# Side-chain swaps in a minibinder for a Myxococcus TIR domain

The target, from a Myxococcus toll/interleukin-1 receptor (TIR) domain-containing protein: MAAQVERQRNEQLKKEREFQRQMSELLTPSQALMTASTEETKPHDFFISHASEDKDEVARPLYEALTAMGCEVWYDEFSLQLGDSLMRKINKGIAASRYGVVILSKKFLDKEWPQLELAALNAIEVRGVKKILPIWHHLTYDELLARAPMLADRVAADTSRKTIEEIAKQLKGMLD

The starting binder, three helices in 63 residues: QSESEIELEVFRDIIKAAGGDDEQFLEFLQYFFQNALADNDGEDYTFEELLELFLDFAREYLQ

Co-folded model of the target and the binder:
Amino acid sequence: MAAQVERQRNEQLKKEREFQRQMSELLTPSQALMTASTEETKPHDFFISHASEDKDEVARPLYEALTAMGCEVWYDEFSLQLGDSLMRKINKGIAASRYGVVILSKKFLDKEWPQLELAALNAIEVRGVKKILPIWHHLTYDELLARAPMLADRVAADTSRKTIEEIAKQLKGMLD
Amino acid sequence: QSESEIELEVFRDIIKAAGGDDEQFLEFLQYFFQNALADNDGEDYTFEELLELFLDFAREYLQ
């Protein structure tokens, strides 16, 4: 049993090394296609992406609290509706903001985002390419797991555990 | 690990989350470089632009 587990682990490591070698070979001739990240001055500290139905209850109060603390916040253009491209909206906010807040709610999930869109959102956050901060609003872990499992393991804050003011203070502290 | 390598790992994660494996990712990546990005010197695309283009091609390729 231990020898079989070790063989399986070694086989997996060999596959990963081969994948990394093959990927490195592709990078050499195609480095011109991969733009290196540059430091840029961002006009906004946060953008707040939210389902349009959550605007009055969550997004506007959070915007107001953060603005009162001196943060530059962009939110009105990030109301999400059925049929929008999630990643096109997120990328627009990221291009001009240091952090992106995404309000996860039943109304957000009701937009029924394609799996590739949710995978992209998850991947940019997990890999640390962009600072995406999910805030859960009226969602349980089980509800999120059932509808968008790839998002279920990440939470920056939860409106059932903190007031909007407390969440704004937490977000402001991340700017240090 | 370079920023370009990290960005490729994002693309790899997307394909795997959509049900693809590493062989499919490498085949797709080669297809992507050959067909989606013409004579590109790499100075013209931000990561955000490249990701949007990648998602457009991934949706078509994975159907």

The site is largely helical. The binder's second helix lies along target residues F19 to L33, its third reaches M87, R88 and L116, and its first runs past A120, I124 and R127.

Every structure and binding effect described here is computed, not measured. Each design applies one or two swaps to the incumbent, the best binder so far, and is compared with it.

## E7M/R12N

Binder E7 grazes target M34 and S37, while R12 forms a salt bridge with target E16 and rests on F19. What follows from removing both charges?

Prediction: The design draws level, and the starting binder remains the incumbent. Neither new side chain holds a steady contact, which suggests the E16 bridge is dispensable.

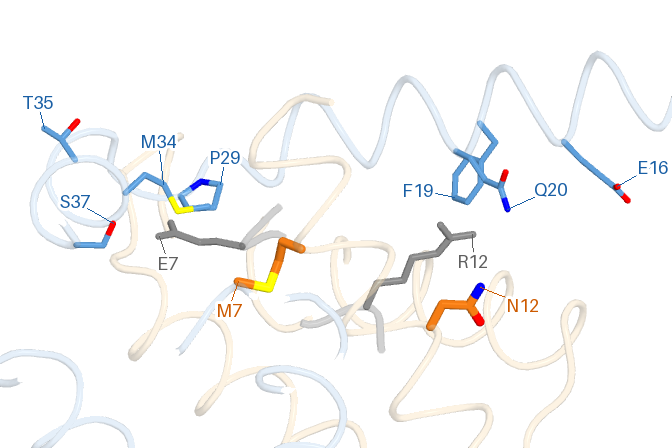
E7M/R12N near target E16, F19 and M34, with old side chains gray, new ones orange and target residues blue. Throughout, dashed lines are the polar contacts of just the one model drawn; only those that persist from model to model count as bonds in the text.

## L51Y

Binder L51, in the third helix, lightly touches target M87, N91 and I124. Would a tyrosine fill that space better?

Prediction: It comes out far behind, with no reliable bound arrangement. The ring may be too large for the gap.

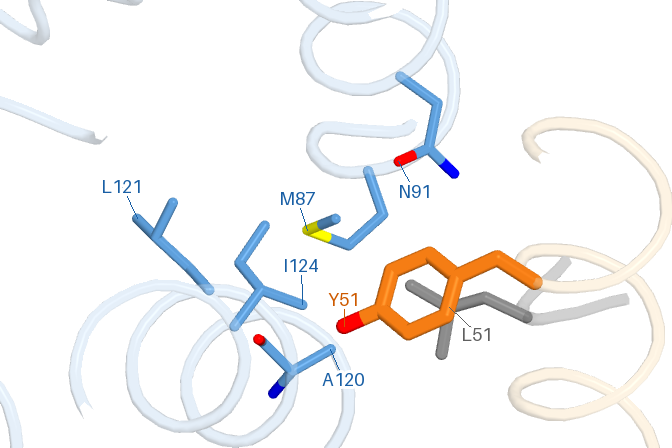
L51Y beside target M87, N91 and I124.

## F33Y/Y45N

Binder F33 lies against target S30, and Y45, in a loop, has no steady partner. How do two more polar residues fare?

Prediction: Neither ahead nor behind, so the incumbent stays. The binder shifts, placing Y33 on target F19, Q22 and L26, while N45 forms a backbone hydrogen bond with S30. The new arrangement appears no better than the old.

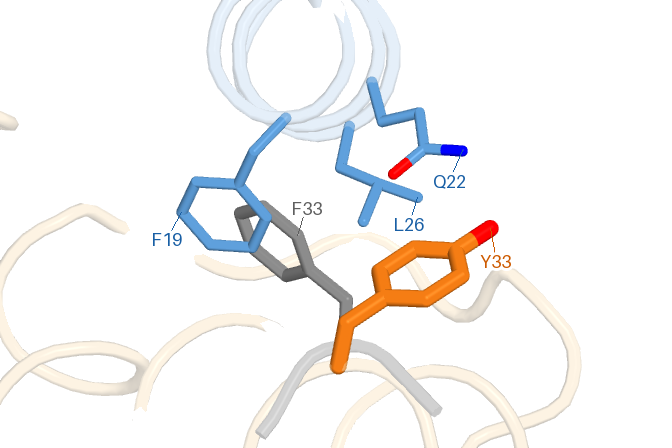
F33Y with target F19, Q22 and L26.

## D41N

Binder D41 is a loop residue with no lasting target contact. Does its charge matter?

Prediction: The two designs tie, and the swap is dropped. N41 also stays clear of the target, although binder Y45 gains a backbone hydrogen bond with target L33.

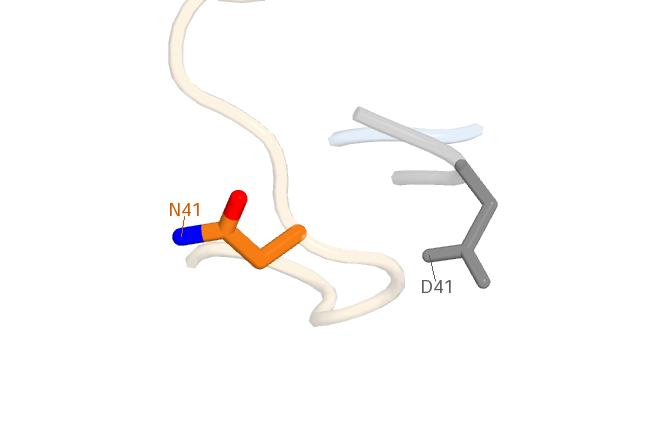
D41N, with no target residue near enough to draw.

## S4A

Binder S4, early in the first helix, just brushes target M34. What does deleting its hydroxyl do?

Prediction: Alanine comes out behind, and the model cannot place the binder confidently. So faint a contact does not explain the loss.

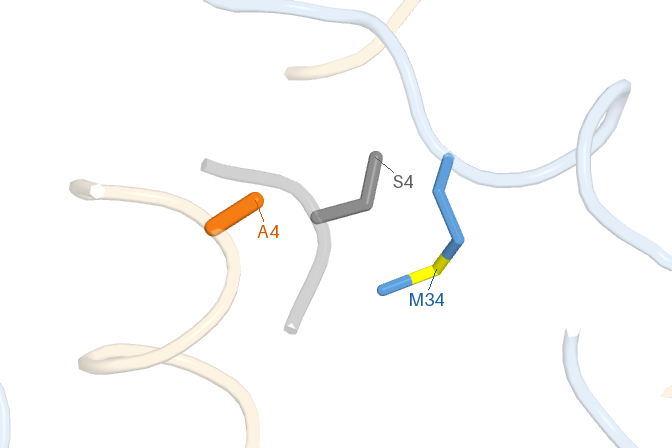
S4A next to target M34.

## L8A/E9L

Binder L8 nestles against target M23, L27 and M34. E9 hydrogen-bonds to target Q20 and forms a salt bridge with R127. Can the first helix trade one leucine for another?

Prediction: The pair falls behind, with its placement uncertain. Lost nonpolar packing, lost polar bonds or both could be responsible.

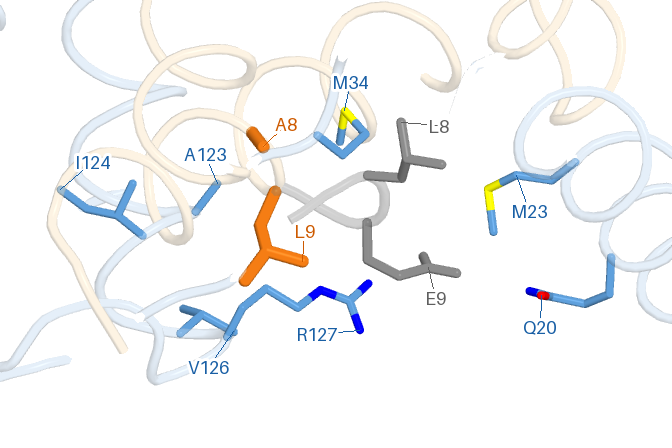
L8A/E9L among target Q20, M23, M34 and R127.

## F47Y

Binder F47, in the third helix, presses on target I124 and V129. What does one added hydroxyl change?

Prediction: The design lands far behind and has no dependable docking position. Burying a polar group against these nonpolar side chains is a plausible cost.

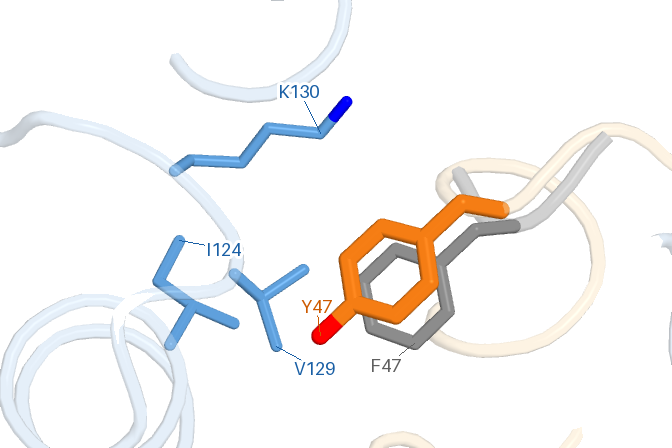
F47Y facing target I124, V129 and K130.

## I14V/F47M

Binder I14 touches target A120, and F47 covers I124 and V129. Will smaller nonpolar residues serve?

Prediction: This design comes out far behind, without a trustworthy placement. Together with F47Y, it hints that the site favors phenylalanine's exact shape, though I14V may share the blame.

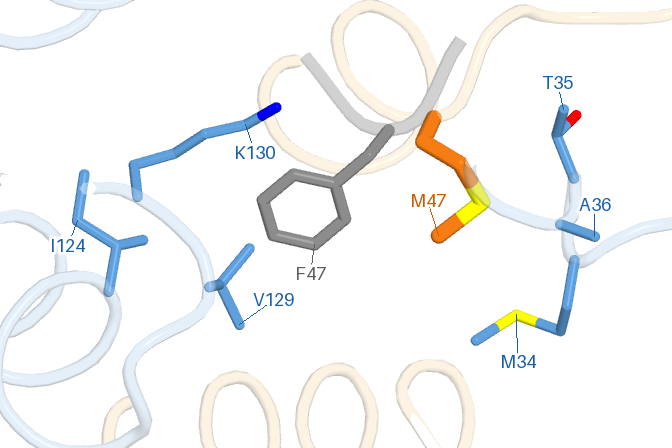
F47M near target M34, I124 and V129.

## R12W

Binder R12 pairs with target E16 and leans on F19. How does tryptophan compare?

Prediction: It trails by a wide margin, and no clear complex emerges. Since the design with asparagine here stayed level, tryptophan's bulk is a likelier cause than the missing charge.

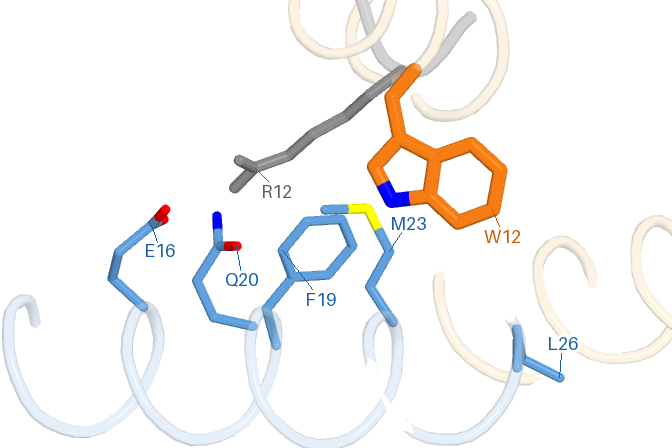
R12W beside target E16, F19 and M23.

## V10M/R12Y

Binder V10 sits against target A123, I124 and R127, while R12 meets E16 and F19. What about a longer chain at one position and a ring at the other?

Prediction: The combination comes out behind, with no convincing bound structure. Methionine might crowd its neighbors, but the two swaps cannot be separated.

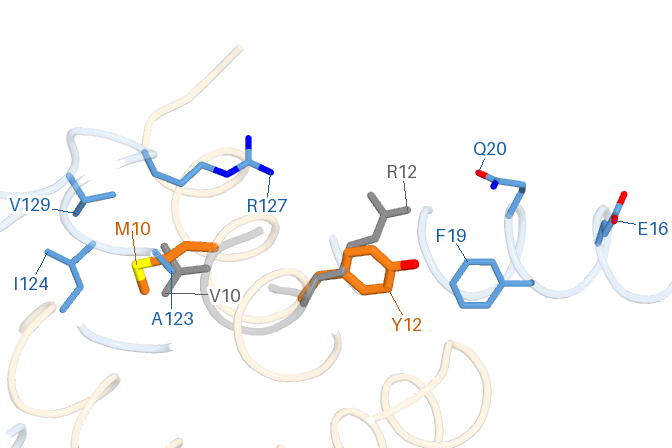
V10M/R12Y with target E16, F19, I124 and R127.

## L8M/R12Y

Binder L8 contacts target M23, L27 and M34, and R12 contacts E16 and F19. How does the tyrosine fare alongside a methionine at position 8?

Prediction: The design falls behind, its position unresolved. Both designs that replace L8 lose ground, so leucine may fit best there, but each includes a second swap.

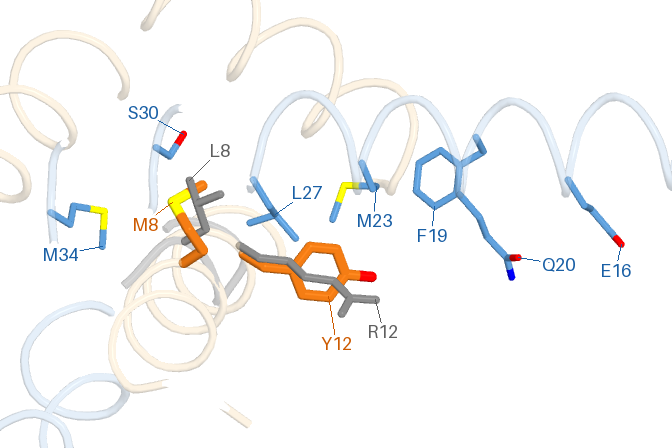
L8M/R12Y near target F19, M23, L27 and M34.

## N40V

Binder N40 lies in a loop without a steady target partner. Does a nonpolar residue make a difference?

Prediction: The result is essentially unchanged, and the starting binder is still the incumbent. Valine finds no partner either, probably explaining the tie.

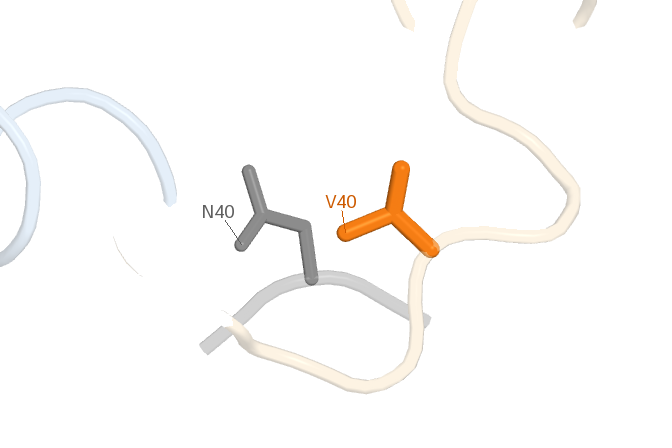
N40V, with no target residue within drawing range.

## A18M

Binder A18, toward the end of the first helix, only skims target L116. What happens with a longer side chain?

Prediction: Methionine comes out far ahead, and this design becomes the incumbent. M18 packs against target Q115 and L116, and binder A58 now meets L116 too, although binder E48 loses a backbone hydrogen bond with target N91. The flexible, nonpolar chain probably covers surface that alanine left open.

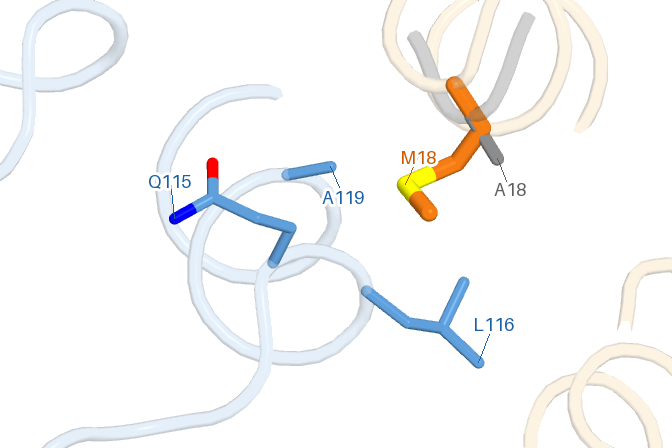
A18M beside target Q115, L116 and A119.

## E7M/L26I

In the new incumbent, binder E7 grazes target A36 and V129, and binder L26 rests on target F19, Q22 and M23. What do methionine and isoleucine bring?

Prediction: The pair comes out ahead, and both swaps join M18 in the incumbent. M7 lies on target M23 and L27, while I26 meets target Q12, K15, E16 and F19. Added nonpolar contact may help, but E7M appeared earlier in a level design, and neither swap is tested alone.

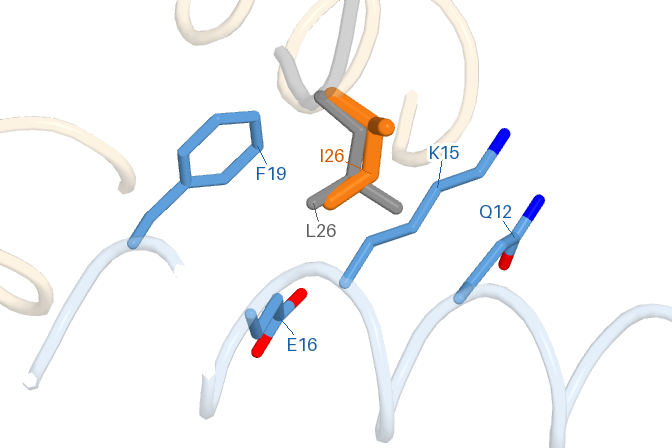
L26I with target Q12, K15, E16 and F19.

## R12Y/D44K

Binder R12 keeps its salt bridge with target E16, and D44, in the loop before the third helix, touches target T28. How do a ring and a charge reversal combine?

Prediction: The design moves ahead and takes over as incumbent with both swaps. The binder shifts, with Y12 on target F19. K44 hydrogen-bonds to the backbone of target A32 and stretches along L33, M34 and T35, as suits a long chain with a charged tip. Given tyrosine's earlier showings, lysine may drive the gain, but the partners and incumbent differ, so credit is uncertain.

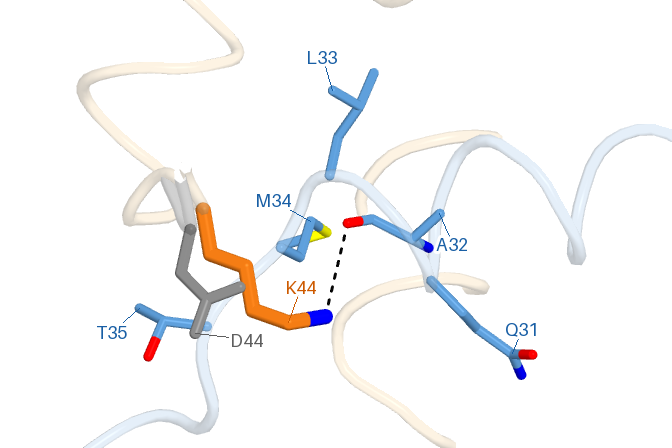
D44K alongside target A32, L33, M34 and T35.

## V10H/A17Q

Binder V10 now rests on target R127, and A17 lightly touches Q115, A119 and M150. Would larger polar residues suit these spots?

Prediction: They come out far behind, leaving the binder's placement in doubt, and are discarded. Either could crowd the closely approaching target helix.

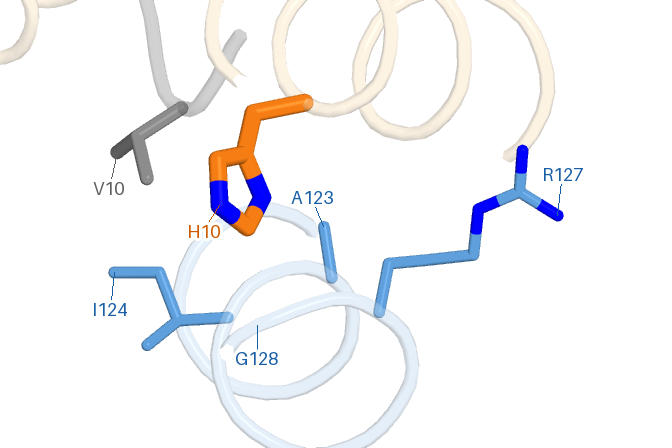
V10H near target A123, I124 and R127.

## M18Q

Binder M18 covers target Q115 and L116. Can glutamine, similar in length, do the same job?

Prediction: Glutamine comes out behind, so methionine stays. Q18 keeps L116 but loses Q115, and the binder shifts, giving up contacts with target S30, Q31 and S37 while gaining others at Q20 and M23. Nonpolar character seems to matter as well as reach.

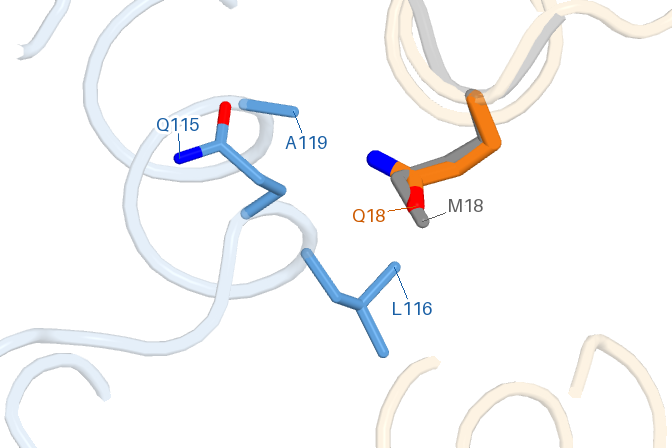
M18Q beside target Q115, L116 and A119.

## Q30R/L37E

In the second helix, binder Q30 brushes target L26, and binder L37 lies on target P29 and L33. What do two new charges achieve?

Prediction: The design finishes level, and the incumbent stands. R30 forms a salt bridge with target E25, while E37 keeps L33 but loses P29. Gains and losses may cancel.

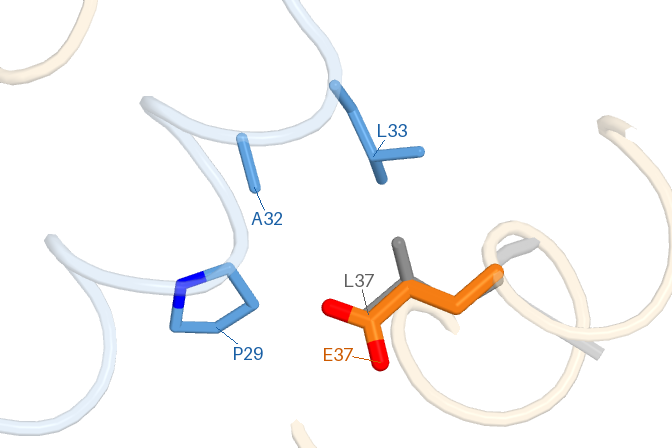
L37E next to target P29, A32 and L33.

## What the target favors

The best design carries E7M/R12Y/A18M/L26I/D44K and comes out far ahead of the start in the prediction: QSESEIMLEVFYDIIKAMGGDDEQFIEFLQYFFQNALADNDGEKYTFEELLELFLDFAREYLQ

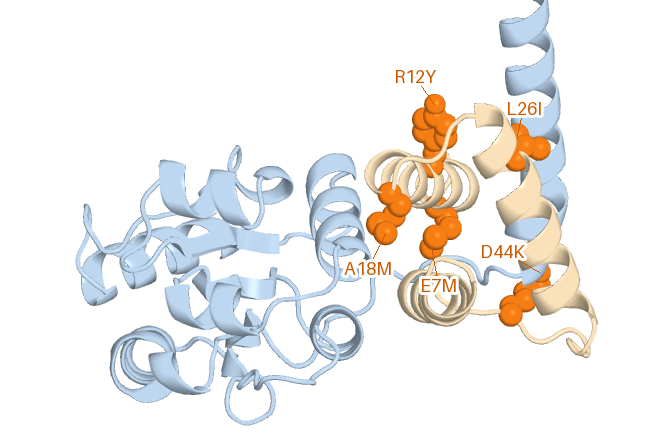
The whole final complex, with the target pale blue, the binder pale orange and side chains that differ from the start as orange spheres.

The predictions favor a broad nonpolar interface. The clearest lesson is binder position 18, where methionine on target Q115 and L116 beats both alanine and glutamine. Binder F47 suits target M34, V129 and K130, and L8 suits target L26, L27 and S30. Binder Y12, F25 and I26 gather around target F19, while M7 ends up on target M34.

Polar contacts complete the modelled interface. Binder K44 reaches the backbone of target A32. Binder E9 and D13 pair with target R127, E48 with K130, E52 and D56 with R88, and R59 with E117, though these bridges are never tested individually.

The predictions disfavor tyrosine at binder positions 47 and 51, tryptophan at 12 and alanine at 4. On the weaker evidence of paired swaps, they also discourage replacing L8 or enlarging V10 and A17. The swaps tried at loop positions 40 and 41 leave predicted binding about where it was.